Q: What is the target, and what are the starting sequences?

A: It is an anti-anti-sigma factor, an antagonist of RsbW, from Rhodomicrobium. The binder is a nanobody.

Q: Then here is the target: MTSTDAKTLELPGTLDIRTVPELKESLVAMLAVSPDLRVIGSDVAIATTPGLQLLMSAACSAEKQGGSLVLVDPSQTLQAAFTDIGCSSLITDWSKADG

And here is the starting nanobody, numbered sequentially along its chain: QVQLQESGGGLVQAGSSLRLACAATGSTSGITAMGWYRQAPGKQRGMVAIIVRFVDDLYADSVKGRFTISRDNAKNTVYLQMNSLKPEDTATYYCHAREYDRYSYDGYAYDYWGQGTQVTVSS

In silico complex, binder last:
Amino acid sequence: MTSTDAKTLELPGTLDIRTVPELKESLVAMLAVSPDLRVIGSDVAIATTPGLQLLMSAACSAEKQGGSLVLVDPSQTLQAAFTDIGCSSLITDWSKADG
Amino acid sequence: QVQLQESGGGLVQAGSSLRLACAATGSTSGITAMGWYRQAPGKQRGMVAIIVRFVDDLYADSVKGRFTISRDNAKNTVYLQMNSLKPEDTATYYCHAREYDRYSYDGYAYDYWGQGTQVTVSS
């Protein structure tokens, strides 16, 4: 119950090979200060497999530290991308992780 | 290659302010994160403040509200404004930069550190 200082990452409009490295660095830095990740997905207009894999990896890393990833306001594009790879349940799970 | 030069450390009394600066030179276009870490005697090096993309600046809980990190992109310089200094802030402060190798998708990254600048806060 330490969510008062949880940091929020705002996903860019494009999740692909060109943005994933910088996103990864930011998520790693966030995990260094808190095991809980709060990620806003409302701006995502293009999402490719590297971006989806990064989010799944970040959620796993948060759980290993005793926390969780919460995904806030995922765009329709982001939801469709996870559905396309058979992982729509992750969107649901992440929406309620710290609820 | 990236080279980091720190400045602004010193000996001050509790309650005082200091401003640290770290100028990055060299091939800086690949830097994805910059920030400040500190190490007190007998302790491990710990994060103080970091500027990364896509999230508000990150701070250690012990400095939140007292320290402010900022960046001057034109000068490739990051600053740490340290207000209301306490004896517990006494440490060597290190500038850090992280560079992503865009030709390596395996997550190869390079870390660059300054030589450190001493901050001593007397009671």

Where does it sit?

A: Mainly on a target helix bearing P21, E22, E25, S26, A29 and M30, and on the neighbouring strand from K7 to E10. Every structure here, and every gain, loss or tie, is computed rather than measured. Each nanobody mutant is compared with the reference, meaning the best design so far.

Q: What does T32S do in CDR1?

A: The modelled interaction stays about the same. Serine rests against the target's E22 as threonine does, so the methyl group seems dispensable here, although the binder's framework M47 loses touch with the target's V33. The starting design remains the reference.

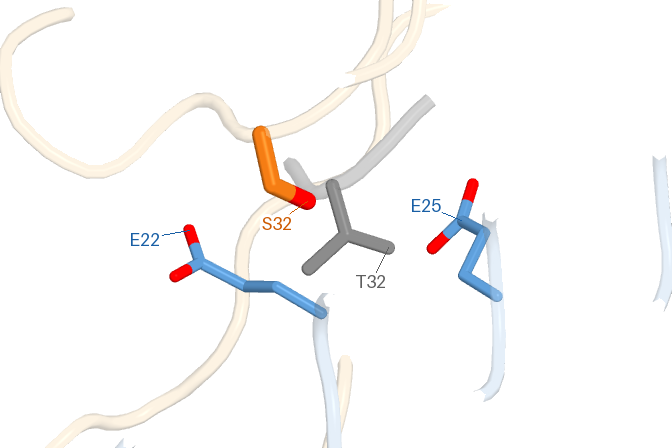
T32S beside the target's E22 and E25, with the old side chain in gray, the new one in orange and target residues in blue. Dashes in these pictures mark polar contacts in a single prediction; the text goes by what most predictions agree on, which may be fewer bonds.

Q: And L58W+Y105V?

A: The modelled interaction gets much weaker, and the complex cannot be placed reliably. In the reference, L58 in CDR2 lies against the target's K7, A29 and M30, while Y105 in CDR3 covers its I17. Tryptophan may be too bulky and valine too short, but their effects cannot be separated. Neither is kept.

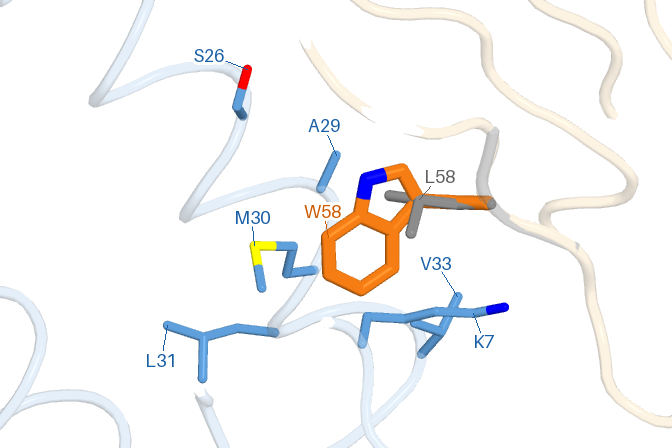
L58W, overlaid on the reference pose, near the target's K7, A29, M30 and V33.

Q: What about Y105K+G107Y, both in CDR3?

A: There is no real change in the modelled interaction. Lysine gives up the contact with the target's I17, while the new Y107 reaches both I17 and P21. The binder's V55 also slips off the target's L9. One ring may be standing in for another, and the reference stays.

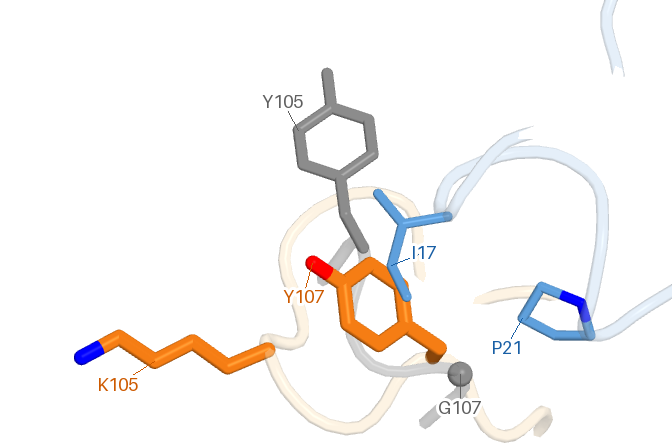
Y105K+G107Y by the target's I17 and P21, with the old binder overlaid on the new pose.

Q: How does V52P fare?

A: It makes the modelled interaction far weaker, leaving no dependable pose. V52 sits against the target's S26, just ahead of the CDR2 residues that meet the helix and strand. Proline restricts the backbone and removes its amide hydrogen, which probably distorts this loop. Valine stays.

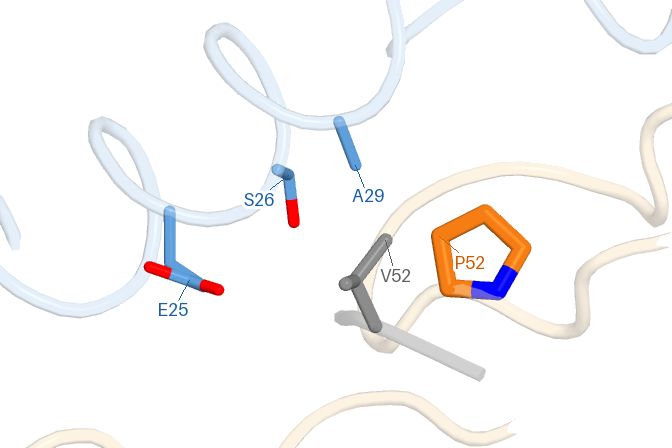
V52P near the target's E25, S26 and A29.

Q: What happens with F54Y+Y100R?

A: The modelled interaction gets stronger. In CDR2, Y54 keeps phenylalanine's place among the target's L9, P12, E22 and L23, along with the backbone hydrogen bond to E10, and adds a hydrogen bond to E22. In CDR3, R100 still leans on the target's P21 and adds a salt bridge to E25. The binder's T32 also gains a hydrogen bond to E25, while its V55 leaves the target's T8.

Both mutations supply partners for the helix's acidic side chains, a plausible reason for the gain, though neither can be credited alone. This mutant becomes the reference.

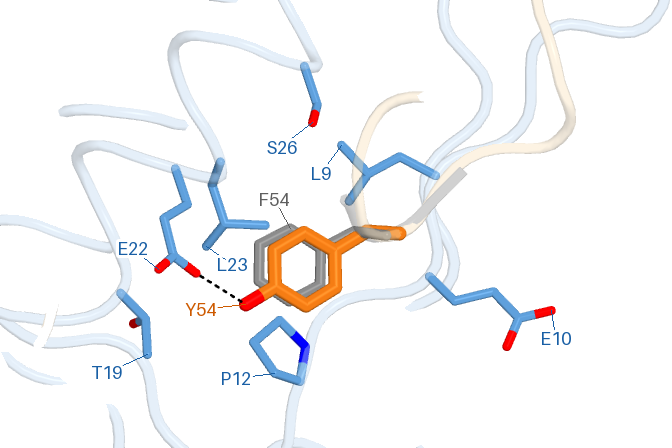
F54Y among the target's L9, E10, P12, E22 and L23.

Q: And V55A+D56E, side by side in CDR2?

A: Here the modelled interaction gets much stronger. Alanine keeps valine's contacts with the target's L9 and M30. Whereas D56 only grazes the target's T8, E56 lies against K7 and hydrogen-bonds to the T8 backbone, including a backbone-to-backbone bond. The binder's R100 also settles against the target's E25.

A smaller residue at 55 and a longer one at 56 may together let the loop pair more closely with the target strand. Both are carried into the new reference.

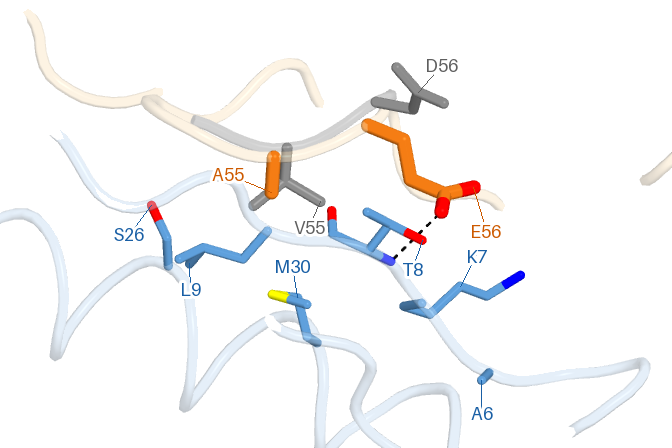
V55A+D56E alongside the target's K7, T8, L9 and M30.

Q: What does A55W+L58Y do?

A: A far weaker modelled interaction results, with no trustworthy pose. The reference's A55 fits against the target's L9 and M30, and its L58 against K7, A29 and M30. Two large rings probably crowd this stretch, though either could be responsible. Both are dropped.

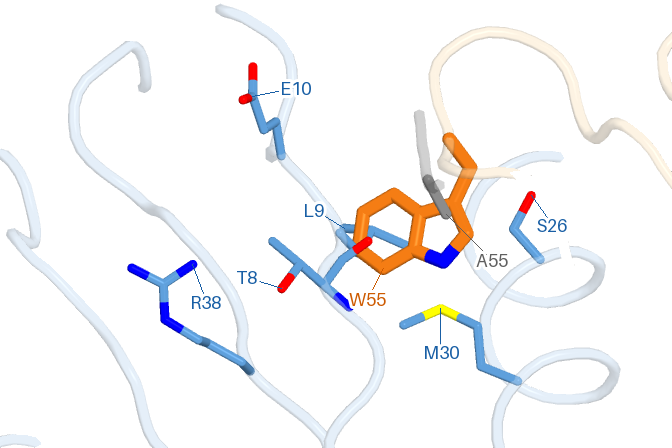
A55W, overlaid on the reference pose, near the target's T8, L9, S26 and M30.

Q: What about Y59L+R98G?

A: The modelled interaction weakens sharply. In CDR3, glycine removes R98's packing and salt bridge with the target's E25. In CDR2, leucine loses Y59's faint contact with the target's V33. The binder's T32 also loses its hydrogen bond to E25, and its E56 loses the K7 contact and backbone pairing with T8.

New contacts, from binder L58 to target V33 and binder Y105 to target K24, do not compensate. The missing arginine is the likelier cause, though it is not isolated. The reference stands.

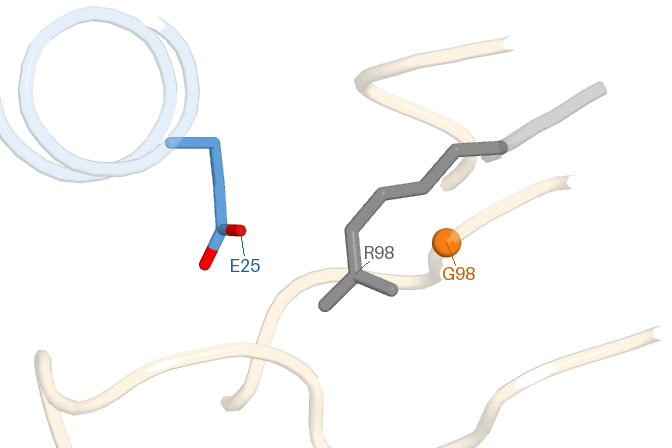
R98G opposite the target's E25.

Q: How does R100F+Y105E turn out?

A: Much weaker, in terms of the modelled interaction. F100 still touches the target's P21 but cannot form a salt bridge with E25, and E105 leaves I17. Again the binder's T32 loses its bond to E25, and its E56 loses the K7 contact and backbone pairing with T8. A more negative CDR3 probably suits the acidic helix poorly, and the mutant is set aside.

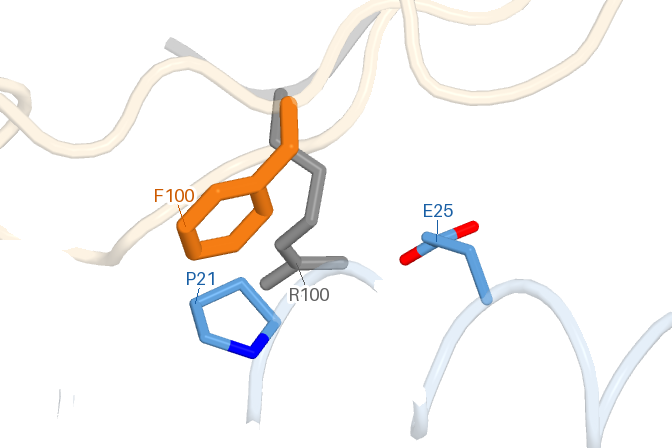
R100F by the target's P21 and E25, with the old binder overlaid on the new pose.

Q: And E56T+L58P?

A: The modelled interaction becomes far weaker, and no pose is convincing. These positions hold the target's K7 and T8 and cover A29 and M30. Threonine has less reach than glutamate, and proline may bend the backbone away from the strand. Neither is retained.

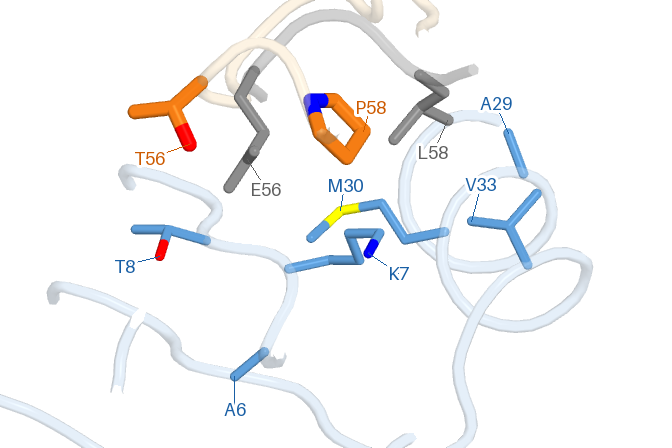
E56T+L58P near the target's K7, T8, A29 and M30.

Q: What does R102F do in CDR3?

A: On its own, it leaves the modelled interaction much weaker. R102 has no stable target contact, and phenylalanine merely brushes the target's E22, so the contacts do not explain the loss. Longer-range attraction or loop shape might matter. Arginine stays.

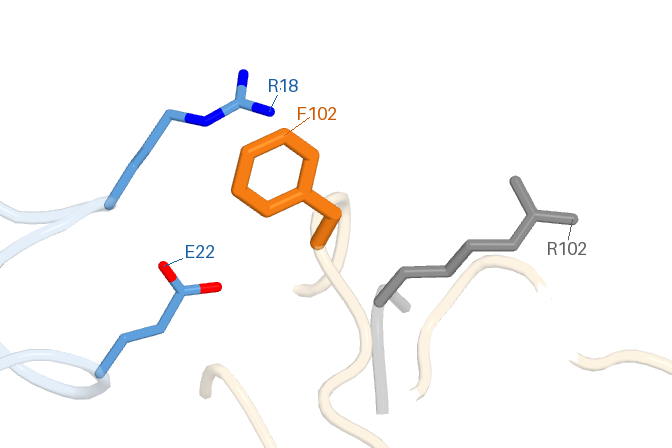
R102F near the target's R18 and E22.

Q: What about Y54F+Y105P?

A: The modelled interaction gets weaker. F54 retains the packing and the backbone bond to the target's E10 but lacks the hydrogen bond to E22, and P105 loses I17. A new salt bridge from the binder's K64 to the target's D5 does not make up the difference. This fits a useful hydroxyl at 54, though the proline could also account for it. The reference is unchanged.

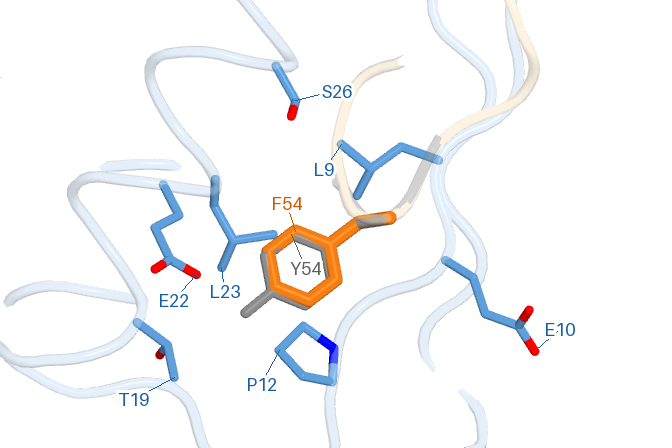
Y54F among the target's L9, E10, P12, E22 and L23.

Q: And R53D+Y105E?

A: This pair greatly weakens the modelled interaction, and the pose becomes uncertain. In the reference, R53 in CDR2 forms a salt bridge with the target's E22 and a hydrogen bond involving the backbone with S26. Aspartate would put like charges together, while glutamate at 105 removes the ring from the target's I17. Both are discarded.

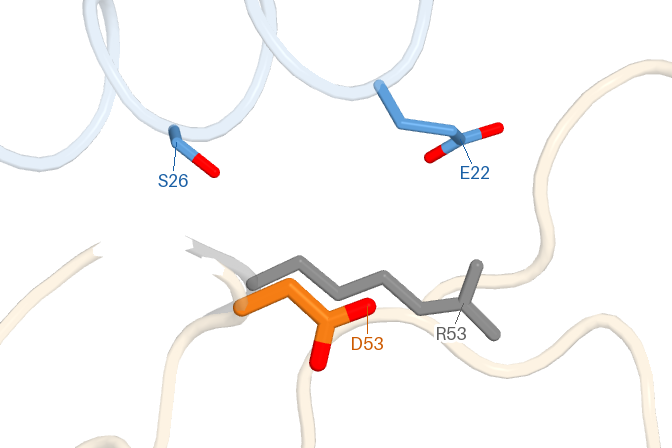
R53D beside the target's E22 and S26.

Q: How about V52H+R100D?

A: The modelled interaction is far weaker, with no credible placement. Histidine may be too large where V52 meets the target's S26, and aspartate would turn R100's attraction to the target's E25 into repulsion. Either could be enough, and the reference holds.

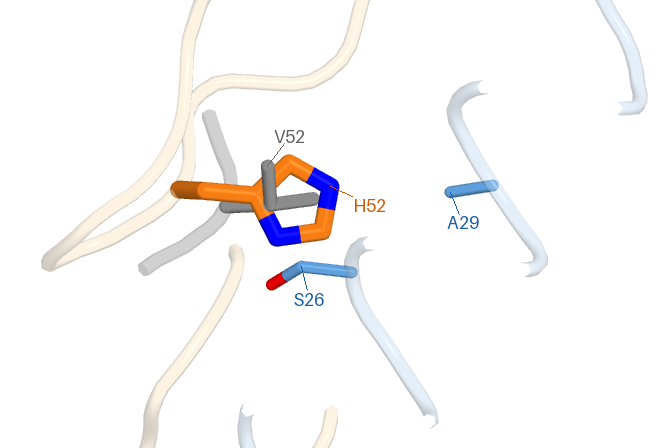
V52H, overlaid on the reference pose, near the target's S26 and A29.

Q: What comes of T32S+G107F?

A: A much weaker modelled interaction, without a reliable pose. The reference's T32 touches the target's E22 and hydrogen-bonds to E25, while its G107 makes no lasting contact. T32S is neutral in the starting design, and a ring at 107 is tolerated there alongside Y105K. Perhaps F107 lacks room with Y105 and R100 present, but the cause is unresolved. Neither mutation is kept.

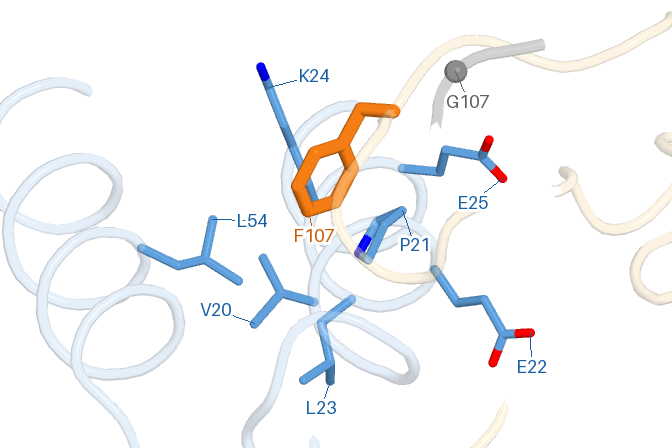
G107F, overlaid on the reference pose, near the target's P21, K24 and E25.

Q: What does A33I do in CDR1?

A: It makes the modelled interaction stronger. Alanine has no consistent target contact, and isoleucine only skims the target's E25, which hardly explains the gain. The larger side chain may support the nearby binding loops. This mutant becomes the reference.

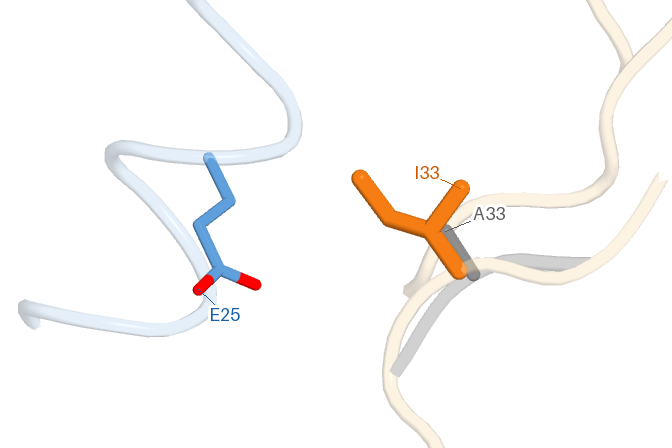
A33I near the target's E25.

Q: And Y54W+L58V?

A: The modelled interaction gets much weaker. W54 keeps the backbone bond to the target's E10 and contacts with P12, E22 and L23, but loses L9 and the hydrogen bond to E22. V58 touches the target's V33 instead of K7, A29 and M30, and the binder's R53 stops packing against E22. The larger ring and shorter branch seem to unseat CDR2, so neither is kept.

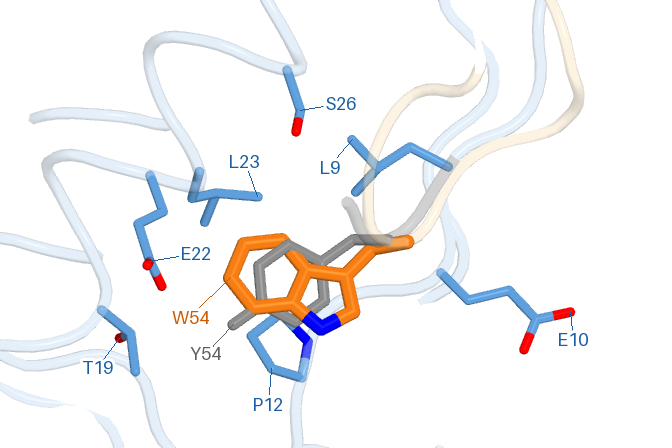
Y54W among the target's L9, E10, P12, E22 and L23.

Q: Which design is best overall?

A: The one carrying A33I+F54Y+V55A+D56E+Y100R. Its modelled interaction is much stronger than the starting design's, and its interface is predicted with confidence.

Its sequence is: QVQLQESGGGLVQAGSSLRLACAATGSTSGITIMGWYRQAPGKQRGMVAIIVRYAEDLYADSVKGRFTISRDNAKNTVYLQMNSLKPEDTATYYCHARERDRYSYDGYAYDYWGQGTQVTVSS

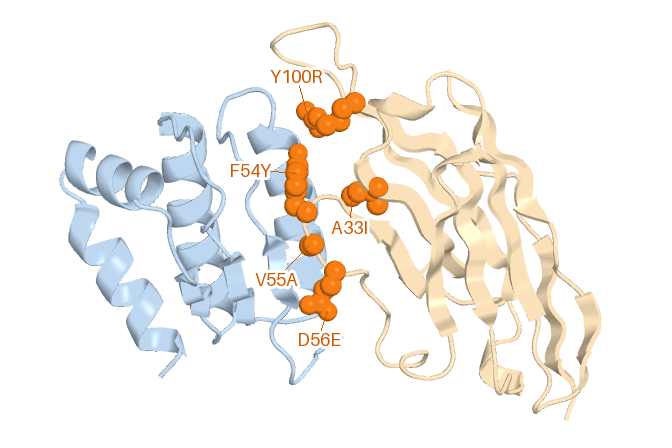
The whole final complex, with the target in pale blue, the binder in pale orange and side chains that differ from the start as orange spheres.

Q: So what does this target want from a binder?

A: The predictions favor a CDR2 that fits closely between the target's helix and strand. That means compact V52 against S26, Y54 lying among L9, P12 and L23 while bonding to E10 and E22, small A55 against L9 and M30, E56 pairing with T8, and L58 covering A29 and M30.

They also favor positive and hydrogen-bonding partners for the target's glutamates: the binder's R53 for E22, and its R98, R100 and T32 for E25. An aromatic ring from CDR3 suits the target's I17, while the binder's I33 and R102 help for reasons the contacts leave unclear.

They disfavor proline in CDR2, large rings at 52, 55 or 58, tryptophan at 54, and replacing these arginines, especially with acids facing the helix. Most of those warnings come from paired mutations, so the pattern is firmer than any single residue's share in it.